Engineer: The target is a DUF86 domain-containing protein from the Patescibacteria group: MPLNKENLQIKLKQLEEYISDVKKMEQKPENQFIERSDTEILAERHIEKACQTALDIANHIVAENGLGTVTMYRELGFILAKENIITSDMAQKLAKIAGFRNRLVHEYATLSPKIIYQIVHQDIEDLTQFAKQIYLYLQKNV

The starting design is an 81-residue minibinder: DLLDLFEDVKEDKEDFFEFLDAVDDFFNEKYAKGKISEDDYKEFSELADKLWDLYFNDGDEDEIKEVLEELKALYEKYENQ

The two are predicted to dock like this:
């Protein structure tokens, strides 16, 4: 079966939009990241969508290319790196994102606004780099 | 030193998050380099998720300490490799 490039491109566009949504929160001052504020809740939702979409892309590529059966999302990045689709460094970051996404699902014990602020300003860039590496992969395998 | 961070239940959510972040970095690097077994990497993943759930859902402090000790033992197995 040929790789379903069109579906991957749609998911990649969605990821870029969710990353953009998170990055828009960079303009908000730290004092707006108050526990259970609209800003804090919105940032959490955008971060969750971005993380889940990145993992869905990775899972889709593994499944479509028959690269194995995974038992946990932490494995996805390492499988992609073994196939030279992403770097080993990105695989480690994706494994952390997979653990974090699982933790977000259980998070009704409030994350600190300080942590959310850090993710918005620093950690979201890992997903940008992931998206760029997937984009390059799709160009080479047209 | 990451080993010292396993000694006490973190009171501050930020310190707990940074602790787990450092633990993730350690085990993910070992896995990337082929220096940890698949079974032990899965154990790390399960312990980290359990620790998170207990910490953020007002879990029993003694159970948190037990999970920390298990995770510490796993860390010690690989820290000098």
């Amino acid at each position: 079966m040929p790789l379903n490039k069109e579906n991957l491109q749609i998911k990649l566009k969605q990821l870029e939009e969710y990353i953009s949504d998170v990055k828009k929160m960079e303009q908000k001052p730290e004092n707006q990241f108050i526990e259970r504020s609209d800003t804090e809740i919105l940032a959490e939702r955008h971060i969750e969508k971005a993380c889940q979409t990145a993992l869905d892309i990775a899972n889709h590529i593994v499944a479509e290319n028959g690269l194995g059966t995974v038992t946990m999302y932490r494995e996805l990045g390492f499988i992609l790196a073994k196939e030279n689709i992403i770097t080993s460094d990105m695989a480690q970051k994706l494994a952390k994102i997979a653990g974090f996404r699982n933790r977000l699902v259980h998070e009704y014990a409030t994350l600190s606004p300080k942590i959310i602020y850090q993710i918005v300003h620093q950690d979201i860039e890992d997903l940008t780099q992931f998206a760029k590496q997937i984009y390059l992969y799709l160009q080479k395998n047209v | 030193d990451l080993l010292d961070l396993f000694e006490d239940v973190k009171e501050d959510k930020e310190d707990f998050f940074e602790f787990l972040d450092a633990v993730d970095d350690f085990f993910n690097e070992k896995y990337a380099k082929g220096k940890i077994s698949e079974d032990d990497y899965k154990e790390f993943s399960e312990l980290a998720d359990k620790l998170w759930d207990l910490y953020f859902n007002d879990g029993d402090e003694d159970e948190i300490k037990e999970v920390l000790e298990e995770l510490k033992a796993l860390y010690e197995k690989y820290e000098n490799q």

How does it sit on the target?

Analyst: All structures and binding outcomes here are computed predictions, not measurements. The binder uses its second and third helices. On helix 2, Phe17 rests against target Phe100 and Ile115, Asp21 and Asp25 form salt bridges with target Lys96, and Asp24 pairs with target Arg74 and Arg103. On helix 3, Tyr41, Phe44, Ser45 and Asp49 gather around target Arg74, while Trp52 lies against target Arg103 and Leu111.

Engineer: The first trial changes binder Tyr41 to Phe and Phe56 to Tyr. Should that pair be avoided?

Analyst: Yes, predicted binding drops. Without its hydroxyl, residue 41 still meets target Met72 and Arg74 but no longer reaches Phe78. Residue 56 touches target Ala109 either way. The lost contact may be the cost, though this trial cannot separate the replacements.

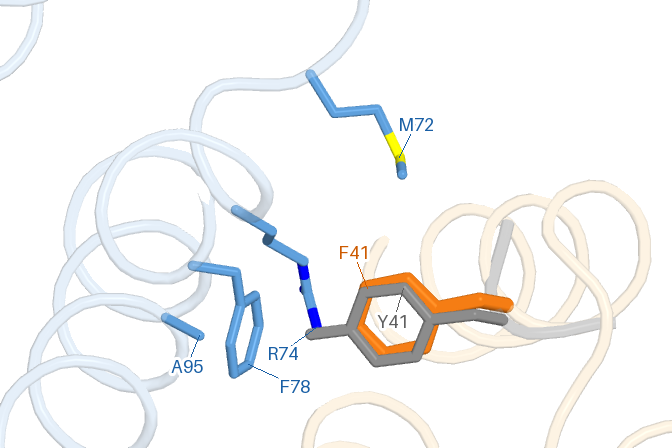
Tyr41 to Phe, with the old side chain gray, the new one orange, and target Met72, Arg74, Phe78 and Ala95 blue. The close-ups each come from a single predicted structure, whose polar contacts are dashed; only those that persist from model to model count as bonds in the text.

Engineer: Is the variant with Glu29 to Leu and Phe44 to Leu predicted to bind worse than the starting design?

Analyst: Yes, worse. Glu29, on helix 2, only grazes target Gln92, while Phe44 lies against target Arg74. The variant has no reliable placement, so it is only a guess that the arginine needs an aromatic neighbour.

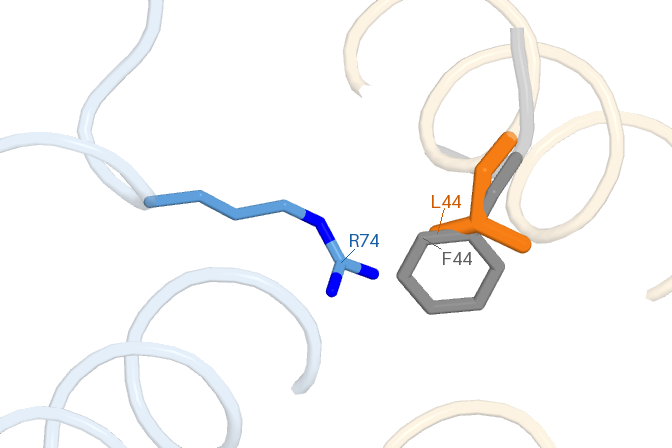
Phe44 to Leu, shown with target Arg74.

Engineer: What is the expected affinity change for Glu14 to Asn with Asp49 to Glu?

Analyst: A large decrease. Glu14, on helix 2, hydrogen-bonds to target Ser112, and Asp49 makes polar links to target Arg74 and Asn102. Such links depend on reach, which both replacements alter. Either could be responsible, and the new contacts are too uncertain to read.

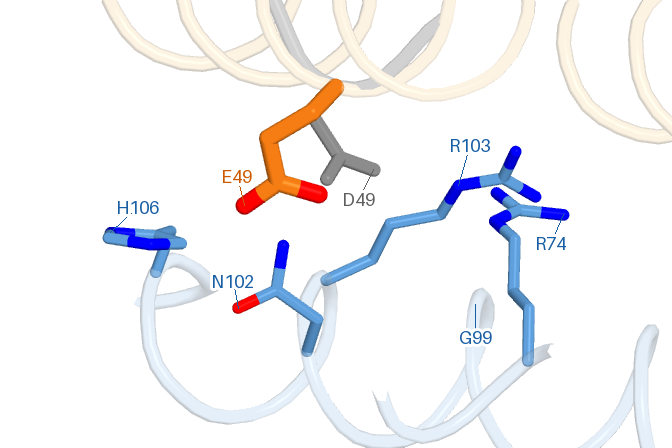
Asp49 to Glu, overlaid on the earlier pose, with target Arg74, Asn102 and Arg103.

Engineer: After Asp21 to Ser, does the modelled binder attach better than before?

Analyst: No, it is predicted to attach far less well. Asp21, on helix 2, forms a salt bridge with target Lys96. Serine is shorter and neutral, and the variant finds no convincing position, which suggests that this charge pair helps anchor the helix.

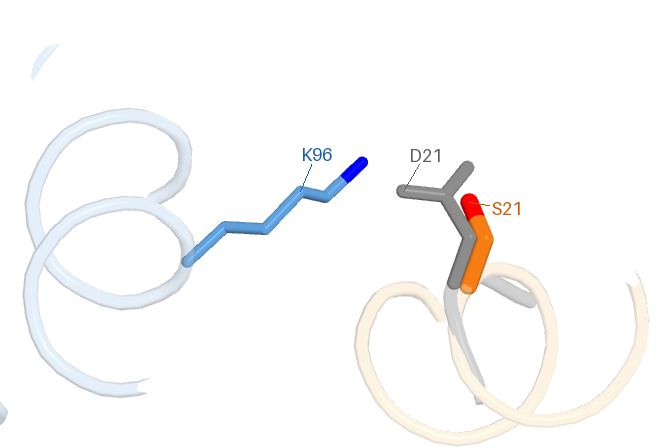
Asp21 to Ser, overlaid on the earlier pose, with target Lys96.

Engineer: Is predicted binding enhanced by Phe17 to Trp with Phe56 to Met?

Analyst: Yes, enhanced, and this becomes the working design. Trp17 keeps the contacts with target Phe100 and Ile115 and adds Arg103, Leu104 and Ile119. Met56 touches target Ala109 as phenylalanine does, and binder Asp49 now nestles against target Asn102. The larger indole probably fills a mostly hydrophobic patch better, but neither replacement is tested alone.

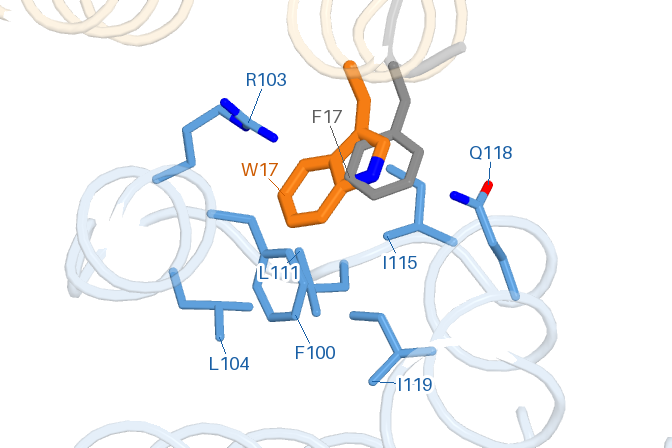
Phe17 to Trp, with target Phe100, Arg103, Leu104, Ile115 and Ile119.

Engineer: Should Lys13 to Gln be avoided?

Analyst: No, it boosts predicted binding and is carried forward. Lys13, on helix 2, hydrogen-bonds to the backbone of target Thr110 and touches Ser112. Glutamine keeps both, adds a bond to the Ser112 backbone, and contacts target Leu111 and Ile115. Its amide can both donate and accept hydrogen bonds, which plausibly suits this loop's exposed backbone.

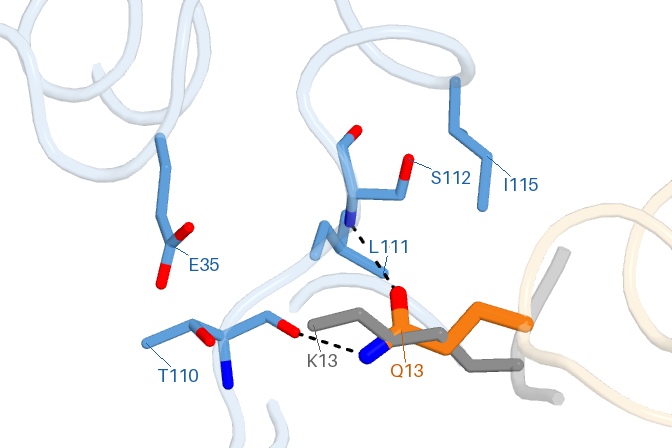
Lys13 to Gln, with target Thr110, Leu111, Ser112 and Ile115.

Engineer: Is the variant with Glu18 to Gln and Glu29 to Leu expected to bind worse than the working design?

Analyst: Yes, far worse. These helix 2 glutamates only brush target Gln118 and Gln92, respectively, and the variant cannot be placed reliably, so contacts do not explain the result. Losing negative charge opposite a basic surface is one possibility.

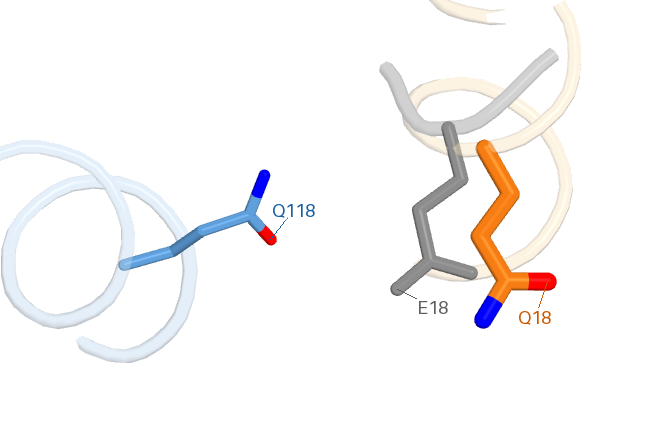
Glu18 to Gln, overlaid on the earlier pose, with target Gln118.

Engineer: What affinity change is expected for Tyr41 to Phe by itself?

Analyst: A large decrease. In the working design, Tyr41 lies against target Met72 and Arg74, whereas with phenylalanine no dependable pose emerges. The hydroxyl seems to matter here, although those packing contacts do not show why.

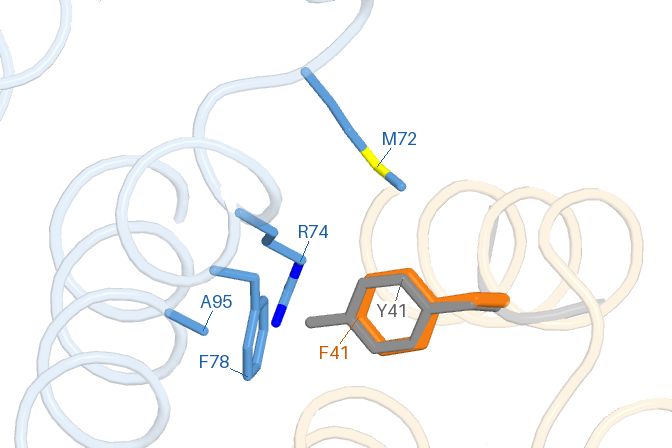
Tyr41 to Phe, overlaid on the earlier pose, with target Met72, Arg74 and Phe78.

Engineer: After Asn28 to Ile, is the binder predicted to attach better?

Analyst: Yes, better, so Ile28 joins the working design. Asn28, on helix 2, merely skims target Phe78, Gln92, Ala95 and Lys96. Isoleucine settles against Gln92, Ala95 and Lys96, probably because a nonpolar side chain suits the alanine methyl and its neighbours' carbon stems. Binder Tyr41 and Ser45 also gain hydrogen bonds with target Arg74 that involve backbone atoms.

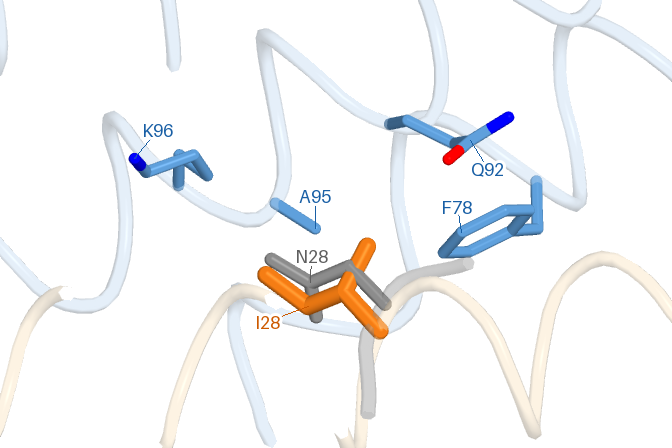
Asn28 to Ile, with target Phe78, Gln92, Ala95 and Lys96.

Engineer: With Ile28 in place, is modelled binding enhanced by Tyr41 to Phe?

Analyst: No, it is predicted to be greatly diminished. Tyr41 now hydrogen-bonds to the backbone of target Arg74, besides touching that residue and Met72. Phenylalanine has no hydroxyl to offer, a plausible cause, though the variant's own placement is uncertain.

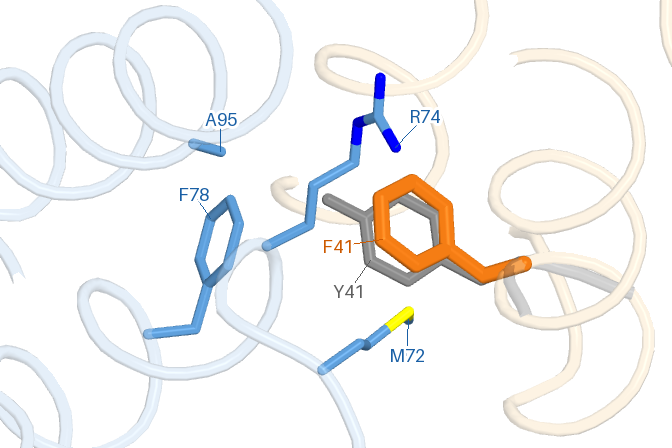
Tyr41 to Phe, overlaid on the earlier pose, with target Met72, Arg74, Phe78 and Ala95.

Engineer: Should Asp24 to Asn be avoided?

Analyst: Yes, predicted binding drops sharply. Asp24 forms salt bridges with target Arg74 and Arg103. Asparagine has nearly the same shape but no charge, and it yields no trustworthy pose, so the charge is probably what these arginines need.

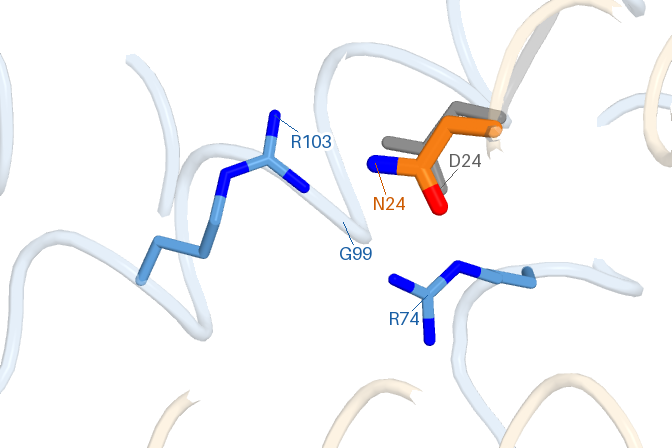
Asp24 to Asn, overlaid on the earlier pose, with target Arg74, Gly99 and Arg103.

Engineer: Is predicted binding worse with Asp25 to Asn and Tyr31 to Glu than in the working design?

Analyst: Yes, far worse. On helix 2, Asp25 pairs with target Lys96 and Tyr31 leans on target Phe78. The trial removes both the charge and the aromatic ring, leaving the binder's position unresolved. Either loss could account for the outcome.

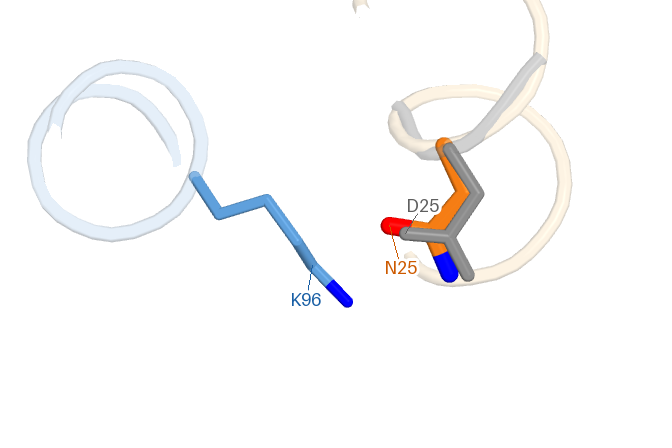
Asp25 to Asn, overlaid on the earlier pose, with target Lys96.

Engineer: What is the expected affinity change for Glu38 to Phe with Tyr41 to Phe?

Analyst: None to speak of, so the working design stays. Glu38, on helix 3, sits near the like-charged target Glu75, while Phe38 packs against that residue and Met72. Phe41 touches target Met72, Arg74 and Phe78, but the backbone hydrogen bonds linking binder residues 41 and 45 with Arg74 disappear. Since Tyr41 to Phe alone does far worse in this same design, Phe38 appears to compensate, perhaps through added packing and relief of repulsion.

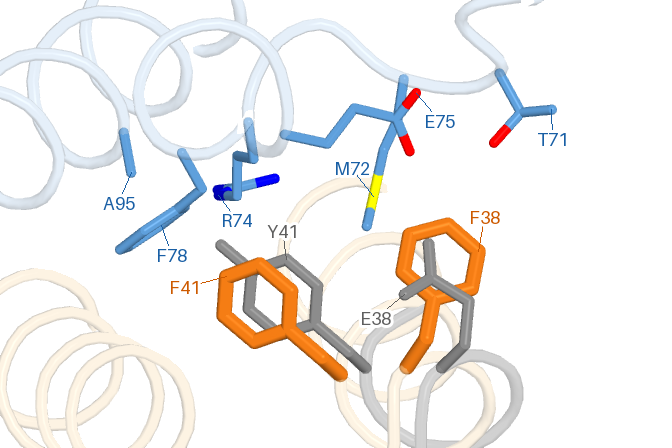
Tyr41 to Phe and Glu38 to Phe, with target Met72, Arg74, Glu75 and Phe78.

Engineer: After Glu14 to Ile and Phe44 to Ile, is the binder expected to attach better?

Analyst: No, far less well. Glu14 engages target Ser112 and Lys114, and Phe44 meets target Arg74, but neither isoleucine holds a lasting contact. Binder Gln13 also loses its bonds to target Thr110 and Ser112 and its contact with Leu111. A new hydrogen bond from binder Lys42 to target Thr71 apparently cannot offset all this.

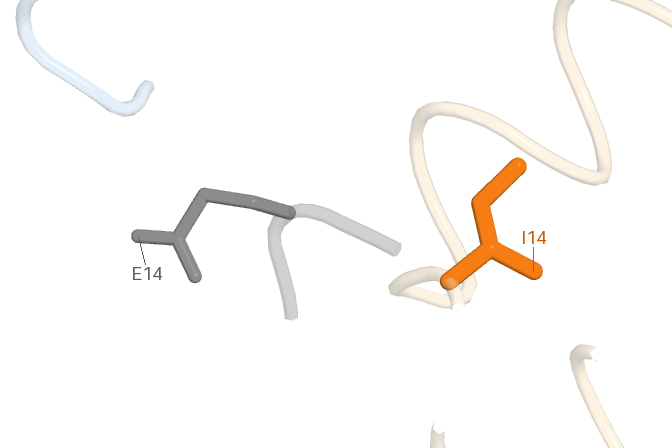
Glu14 to Ile, with the old binder overlaid on the new pose and no target residue near enough to draw.

Engineer: Is predicted binding enhanced by Glu38 to Pro?

Analyst: No, essentially unaltered, and proline is not kept. It removes the negative charge near target Glu75 but makes no consistent contact of its own. That repulsion may be minor, or proline may bring a cost that cancels the relief.

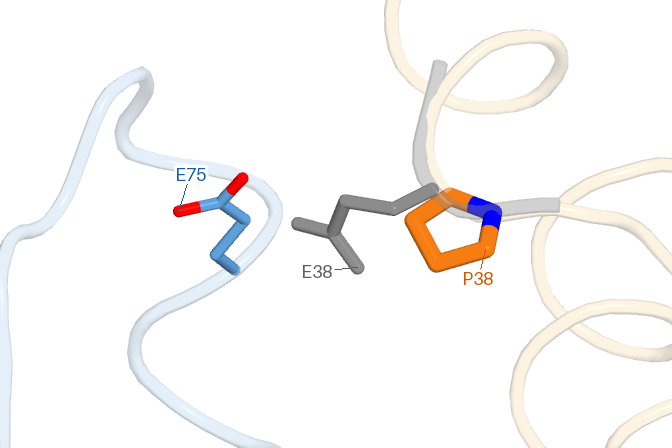
Glu38 to Pro, shown with target Glu75.

Engineer: Should Ser45 to Thr be avoided?

Analyst: Yes, computed binding drops. Both residues touch target Met72 and Arg74, but threonine loses serine's hydrogen bonds with Arg74, and binder Tyr41 and Phe44 stop packing against that arginine. The extra methyl probably crowds a tight site.

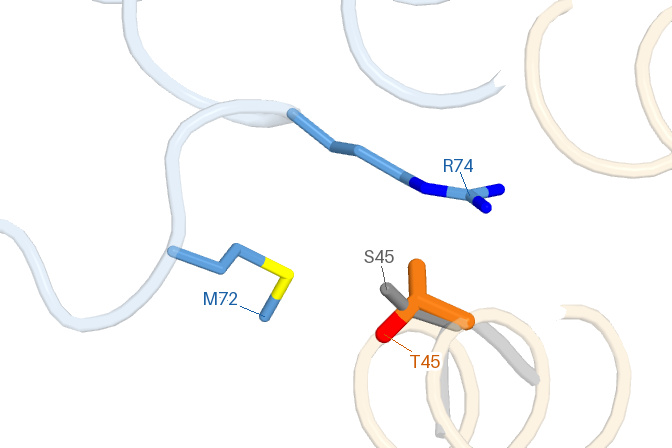
Ser45 to Thr, with target Met72 and Arg74.

Engineer: Is the Lys42 to Trp variant predicted to bind worse than the working design?

Analyst: No, they are comparable, and Lys42 stays. Either side chain at this helix 3 position rests on target Met72. The larger ring finds no new partner, and binder Ser45 loses its backbone hydrogen bond with target Arg74, so bulk seems to offer little here.

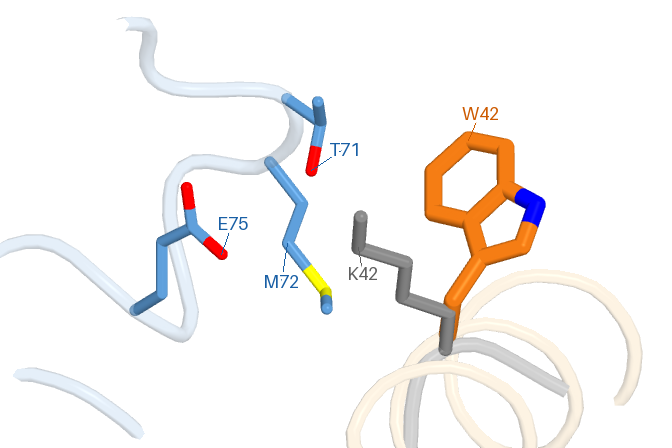
Lys42 to Trp, with target Thr71, Met72 and Glu75.

Engineer: Which design is best overall?

Analyst: The one carrying Lys13 to Gln, Phe17 to Trp, Asn28 to Ile and Phe56 to Met. It has a confidently modelled interface and is predicted to bind far better than the start. Its sequence is: DLLDLFEDVKEDQEDFWEFLDAVDDFFIEKYAKGKISEDDYKEFSELADKLWDLYMNDGDEDEIKEVLEELKALYEKYENQ

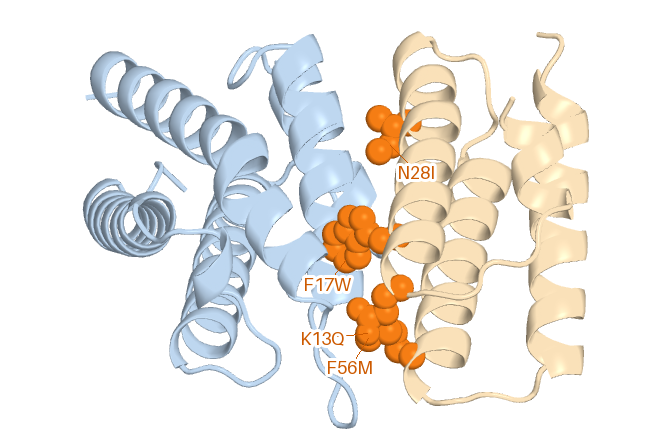
The whole final complex, with the target pale blue, the binder pale orange, and side chains that differ from the start as orange spheres.

Engineer: What does this target want from a binder?

Analyst: The predictions favor acidic side chains facing target Arg74, Lys96 and Arg103. The evidence is clearest for binder Asp21 and Asp24, while Asp25 and Asp49 make similar salt bridges but are changed only in pairs. Around target Arg74, they favor a small hydrogen-bonding serine at binder position 45 and tyrosine at 41, with Phe44 alongside.

They also favor glutamine at 13 for the target loop's backbone and nonpolar isoleucine at 28. Tryptophan at 17 appears to suit the patch around target Phe100 and Ile115, though its gain comes together with Met56. Binder Trp52 contacts target Arg103, His106 and Leu111 but is never varied.

The predictions argue against neutralizing Asp21 or Asp24, branching at 45, or removing the Tyr41 hydroxyl without compensation such as Phe38. Paired trials also suggest caution with binder Glu14, Tyr31 and Phe44, and even with the peripheral Glu18 and Glu29. Positions 38 and 42 tolerate the replacements tried, with no predicted gain over the working design.